# Shaping a minibinder against an archaeal zinc-binding protein

The target was a zinc-binding protein from Archaea, or possibly one domain of it: MDEKKKCSCSSSDVRVVACSGACNVGQIANQAAVDLSKEDVAGFFCLAAVAAHIEAMVKSAREAGMMISIDGCPVQCAAKTLQHLEIEPAIQIIVTELGIEKTQDLSIDQDVCSKVVEQVKEELAA

The starting minibinder was: GEKERARELGLQGRALLLEAMRNGGSPEEIEEFVRVAEQLTERQQRLIYRVTRQNAKLNPSFAAAARRLLARIEAAMARRAQ

Structure prediction before any mutation:
Amino acid sequence: MDEKKKCSCSSSDVRVVACSGACNVGQIANQAAVDLSKEDVAGFFCLAAVAAHIEAMVKSAREAGMMISIDGCPVQCAAKTLQHLEIEPAIQIIVTELGIEKTQDLSIDQDVCSKVVEQVKEELAA
Amino acid sequence: GEKERARELGLQGRALLLEAMRNGGSPEEIEEFVRVAEQLTERQQRLIYRVTRQNAKLNPSFAAAARRLLARIEAAMARRAQ
């Protein structure tokens, strides 16, 4: 119930989804969302369940206090999936707009993931 | 400096907003939020406006508090526009 003395209004009310693109920037987006969840900045939420219109998950997504989307590229699969449910992400990050080049390499550079994580934190603070 | 203070207020404002909506928006919580909201930058005010409006529309648990808070956010934004 009352675990770890977390502020009840911080990470549990803020959620993040990420695209699952088959390129470096999509993998980076997903890993950044994982990292944000590990740091208790935002709870990682399953985009696939939303896209599949799983009723309980759609209801849960609409009940998020604040939603963040991280997409690898300007196609914006994560943001558009939320918008199909009338959920506008409060913060939208596109990894390529941070100056990260899209490649077909699926390897994840952790320094780049950290850059994305820090950008989310800056947007939350801005 | 001024940038760091604005950043701290932005984080505080978002936390107070979410807490107020979660708790049902007591008068004390709303007034504490409003004091911070009036000090936010225009960008930060637009963010809390969008978040609150969406919760009023989509989130049954937060909706009543969100509607009350939304009116106060609109008032704060209107004062900035003067």

All structures and effects of substitutions were inferred from a model's predictions of the interface, not measured.

## The target's Asp13 loop and C-terminal helix

Round 1 made R22N in binder helix 1, where Arg22 had formed a salt bridge with target Asp13. Predicted binding afterwards was far weaker, and the model could not place the binder reliably. Asparagine, short and neutral, probably could not replace the charge pair.

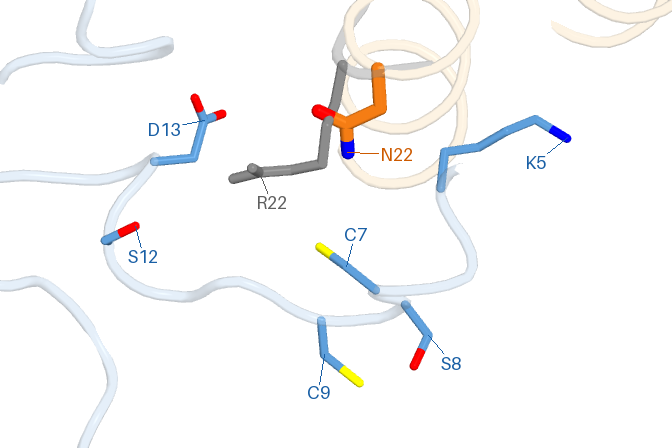
R22N, with the old side chain in gray, the new one in orange and target residues, including Cys7 and Asp13, in blue. Only one of the repeated predictions is pictured each time, with dashes for its possible hydrogen bonds; a bond that most other predictions lack is treated as absent in the text.

Round 2 tried R14L. Binder Arg14 had rested against target Met66 and Leu124 and hydrogen-bonded to the latter's backbone. Modelled binding dropped sharply, leaving no dependable structure. A leucine side chain cannot make that hydrogen bond, which may have mattered in the starting design.

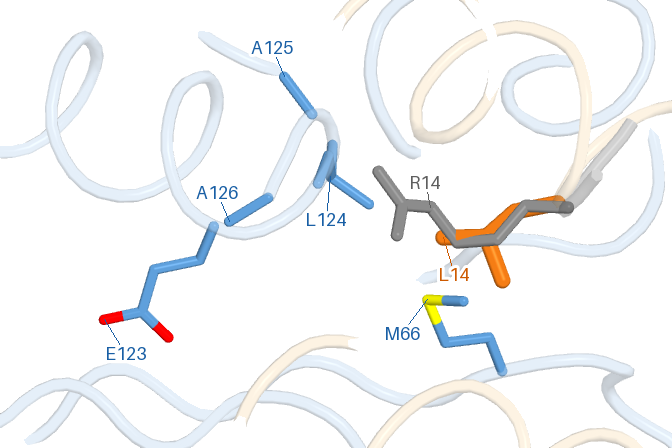
R14L beside target Met66 and Leu124.

Round 3 introduced L18R+L47F. Binder Leu18 had touched target Asp13 and Gly65, and binder Leu47 had touched target Ala90. The variant was predicted to hold on much more loosely than the working design, still the starting sequence. Its placement was uncertain, and neither substitution could be singled out.

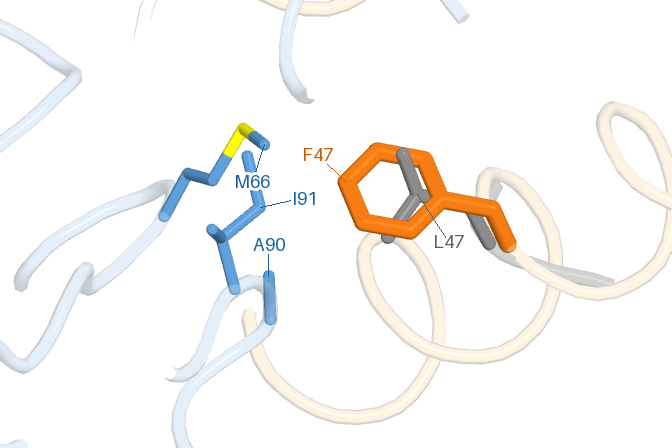
L47F laid onto the earlier design's pose, near target Met66, Ala90 and Ile91.

Round 4 concerned L18F, at the same binder leucine facing target Asp13 and Gly65. It helped predicted binding and entered the working design. The phenylalanine kept both partners, perhaps covering them more fully with its broad ring. Elsewhere, binder Pro60 met target Glu63, while binder Arg14 and Phe62 lost contact with target Met66 and Gly65, respectively.

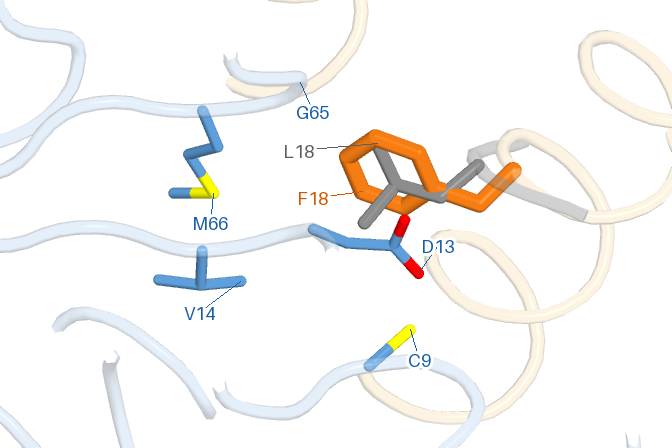
L18F among target Asp13, Val14, Gly65 and Met66.

## Binder helix 3 along target Glu86 to Ile91

Round 5 added L47F+L58N. Binder Leu47 had lain against target Met66 and Ala90, and binder Leu58 against target Arg62 and Ile87. The pair was expected to weaken binding and was dropped. The new phenylalanine also reached target Ile91, while the asparagine traded its predecessor's contacts for a hydrogen bond to the backbone of target Glu86. Lost nonpolar contact may have outweighed these gains, though neither substitution was tested alone.

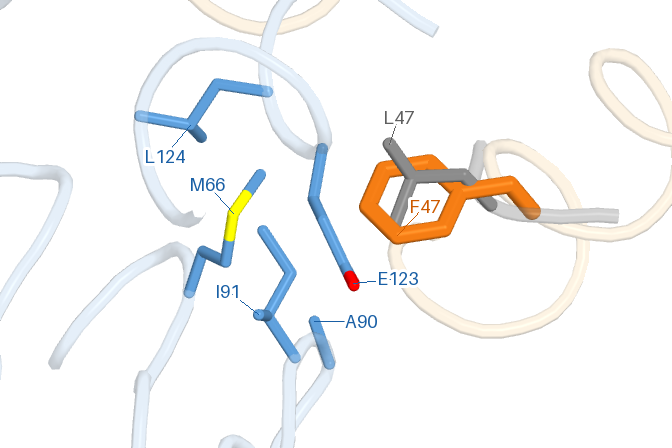
L47F with target Met66, Ala90, Ile91 and Leu124.

Round 6 made R50P+K57L. Binder Arg50 had hydrogen-bonded to the backbone of target Ala90, whereas binder Lys57 had only grazed target Glu86. Computed binding was far weaker, with no trustworthy arrangement of the chains. Proline lacks the amide hydrogen that a helix relies on and may have distorted helix 3, but its share was not isolated.

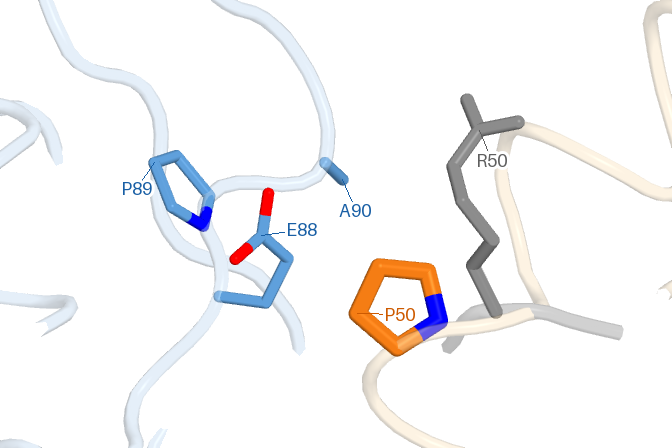
R50P opposite target Glu88, Pro89 and Ala90.

Round 7 tried F18L+Q54R. Binder Phe18 had covered target Asp13 and Gly65. Binder Gln54 had leaned on target Ile87 and Glu88, hydrogen-bonding to the latter's backbone. Binding fell steeply in the model, and no reliable complex emerged. Undoing round 4 presumably cost something, and the longer arginine may also have fitted poorly.

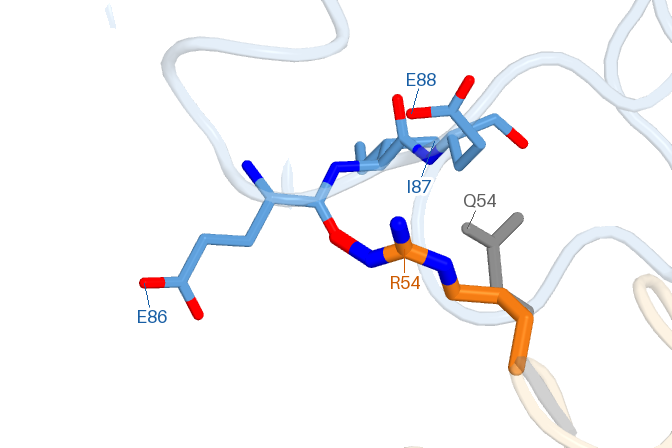
Q54R next to target Glu86, Ile87 and Glu88.

Round 8 made Q54N, shortening that same binder glutamine beside target Ile87 and Glu88. The binder was predicted to grip more loosely than the working design, so Gln54 stayed. Asparagine preserved the hydrogen bond but no longer touched target Ile87, suggesting that glutamine's extra methylene supplied useful packing.

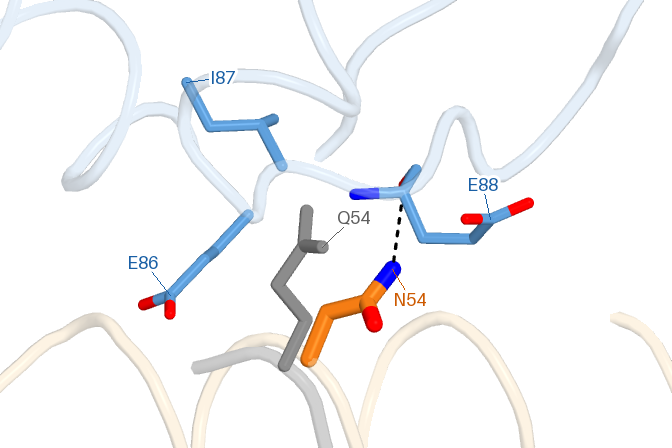
Q54N facing target Glu86, Ile87 and Glu88.

## Around target Asp13 and Gly65

Round 9 turned to R22H, replacing the binder arginine paired with target Asp13. It badly hurt predicted binding, and the model found no convincing placement. Histidine is shorter and mostly uncharged at neutral pH, so it probably could not sustain the salt bridge.

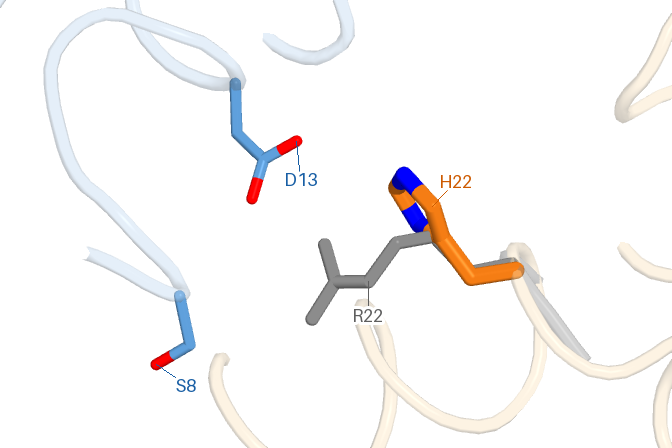
R22H laid onto the earlier design's pose, near target Ser8 and Asp13.

Round 10 added F62Y in binder helix 4, where Phe62 had no consistent contact with the target. This was expected to tighten binding, and it joined L18F in the working design. Binder Tyr62 hydrogen-bonded to target Asp13, while binder Pro60 eased away from target Glu63. The added hydroxyl likely explained the gain, giving the aspartate another partner while preserving the ring.

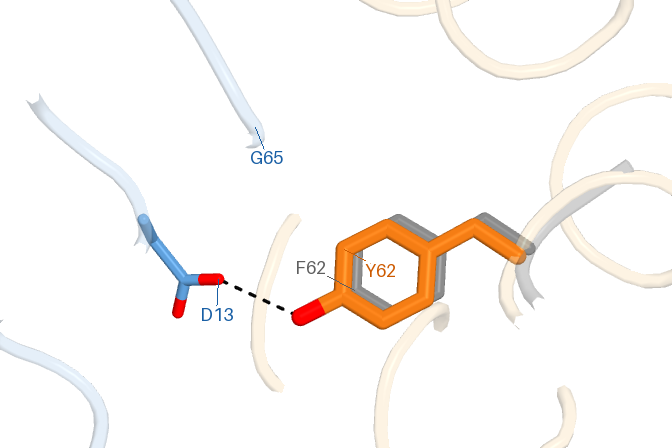
F62Y with target Asp13 and Gly65.

Round 11 made N55P. Binder Asn55 had sat against target Gly65 and hydrogen-bonded to its backbone. Predicted binding afterwards was much weaker, and the complex could not be modelled with confidence. Proline cannot donate that hydrogen bond and probably also strained helix 3.

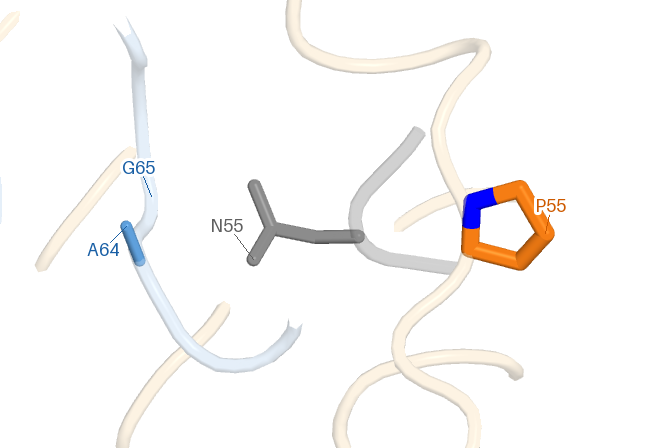
N55P beside target Ala64 and Gly65.

Round 12 tried R22Q, again at the binder's salt bridge to target Asp13. Modelled binding dropped heavily. The glutamine still hydrogen-bonded to that aspartate, and binder Leu47 gained contact with target Ile91. Reaching the carboxylate was apparently not enough, which pointed to arginine's positive charge as the important feature.

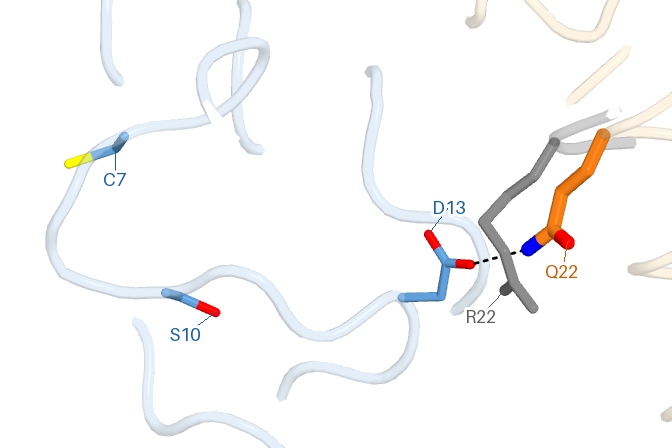
R22Q near target Cys7, Ser10 and Asp13.

Round 13 introduced R22Y+L58Y. Binder Arg22 had paired with target Asp13, and binder Leu58 had rested on target Glu86 and Ile87. The variant was predicted to hold on far more loosely than the working design. Binder Tyr22 met target Cys7 instead, binder Tyr58 kept only target Glu86, and binder Phe18 lost target Asp13. The missing salt bridge was a plausible cause, although L58Y may have contributed.

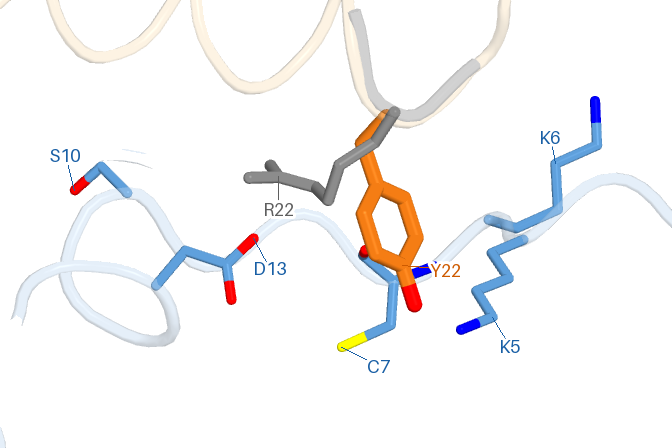
R22Y among target Lys5, Cys7 and Asp13.

Round 14 concerned T41H+N55Y. Binder Thr41 had just brushed target Ala126, and binder Asn55 had bonded to the backbone of target Gly65. The pair hurt predicted binding and was not kept. The histidine remained marginal, while the tyrosine spread across target Glu63, Ala64 and Gly65 without the hydrogen bond. The binder shifted, gaining some backbone contacts but losing the bond from its Tyr62 to target Asp13. The bulky new tyrosine may have forced that shift, though it was not tested separately.

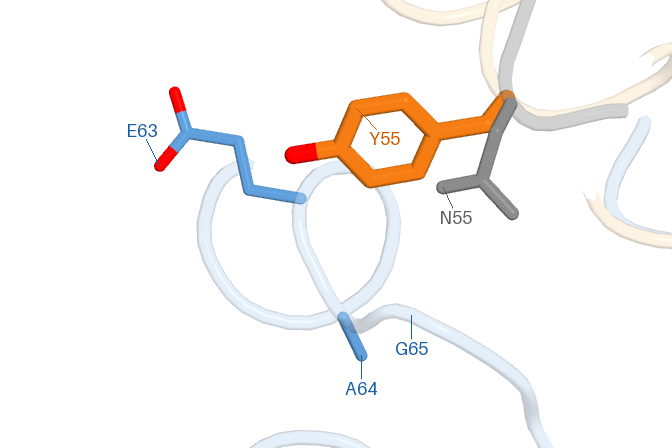
N55Y against target Glu63, Ala64 and Gly65.

## Target Glu63 and the C-terminal helix

Round 15 added R14L+P60E. Binder Arg14 had touched target Met66 and Leu124 and bonded to the latter's backbone, while binder Pro60 had lightly touched target Glu63. The pair was expected to make binding tighter, and both entered the working design. Binder Leu14 kept only the packing against target Leu124, which binder Leu11 now also reached, and binder Phe18 gained target Val14.

Binder Glu60 lay near the similarly charged target Glu63, a contact that did not explain the gain. Better nonpolar packing or the removal of proline from helix 4 may have helped. R14L alone had fared very poorly in round 2, so its effect apparently depended on P60E, the earlier substitutions, or both.

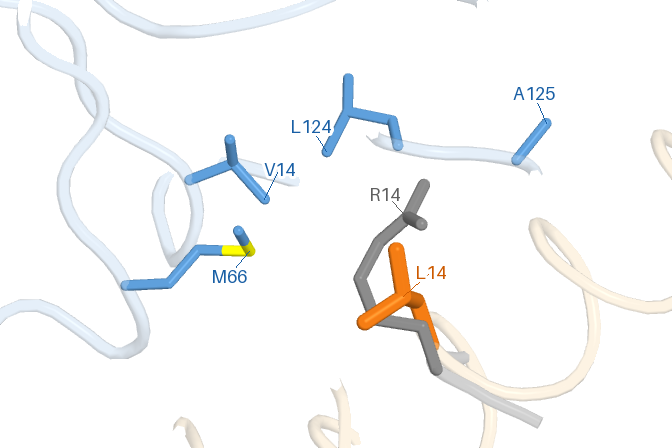
R14L with target Val14, Met66, Leu124 and Ala125.

Round 16 made Q44W. Binder Gln44 had hydrogen-bonded to the backbones of target Leu124 and Ala126 and rested against the latter. Predicted binding was far weaker, and the glutamine stayed. Tryptophan lay across target Leu124 to Ala126, bonding instead to the backbone of Ala125. Binder Arg7 lost its salt bridge to target Glu122, and binder Leu11 lost target Leu124 and Ala125, so the large ring probably crowded helix 1 away.

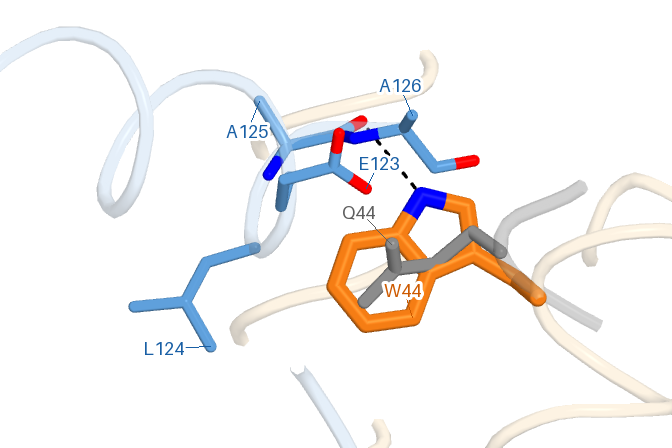
Q44W beside target Glu123, Leu124, Ala125 and Ala126.

## The interface as a whole

The best design carried R14L+L18F+P60E+F62Y, had a confidently modelled interface and was predicted to bind far better than the start: GEKERARELGLQGLALLFEAMRNGGSPEEIEEFVRVAEQLTERQQRLIYRVTRQNAKLNESYAAAARRLLARIEAAMARRAQ

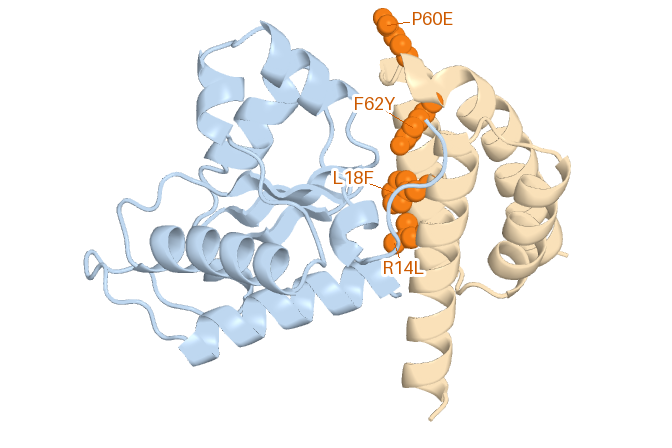
The final complex, with the target in pale blue, the binder in pale orange and side chains that differ from the start as orange spheres.

The predictions favored a binder that surrounded target Asp13 with a long, positive side chain at binder position 22, an aromatic ring at 18 and a tyrosine hydroxyl at 62. Every variant lacking binder Arg22 fared far worse.

They also favored amide side chains that reached the target's backbone: binder Gln44 to target Leu124 and Ala126, binder Gln54 to target Glu88, and binder Asn55 to target Gly65. Nonpolar residues completed the modelled interface, with binder Leu11 and Leu14 on target Leu124, and binder Leu47, Val51 and Leu58 on target Ala90, Met66 and Ile87, respectively. Binder Leu14 and Glu60 were supported only as a pair, with Phe18 and Tyr62 already present.

On the binder, the predictions argued against losing the charge at position 22, shortening Gln54, putting proline into helix 3, and replacing the amides at 44 or 55 with bulky aromatic rings.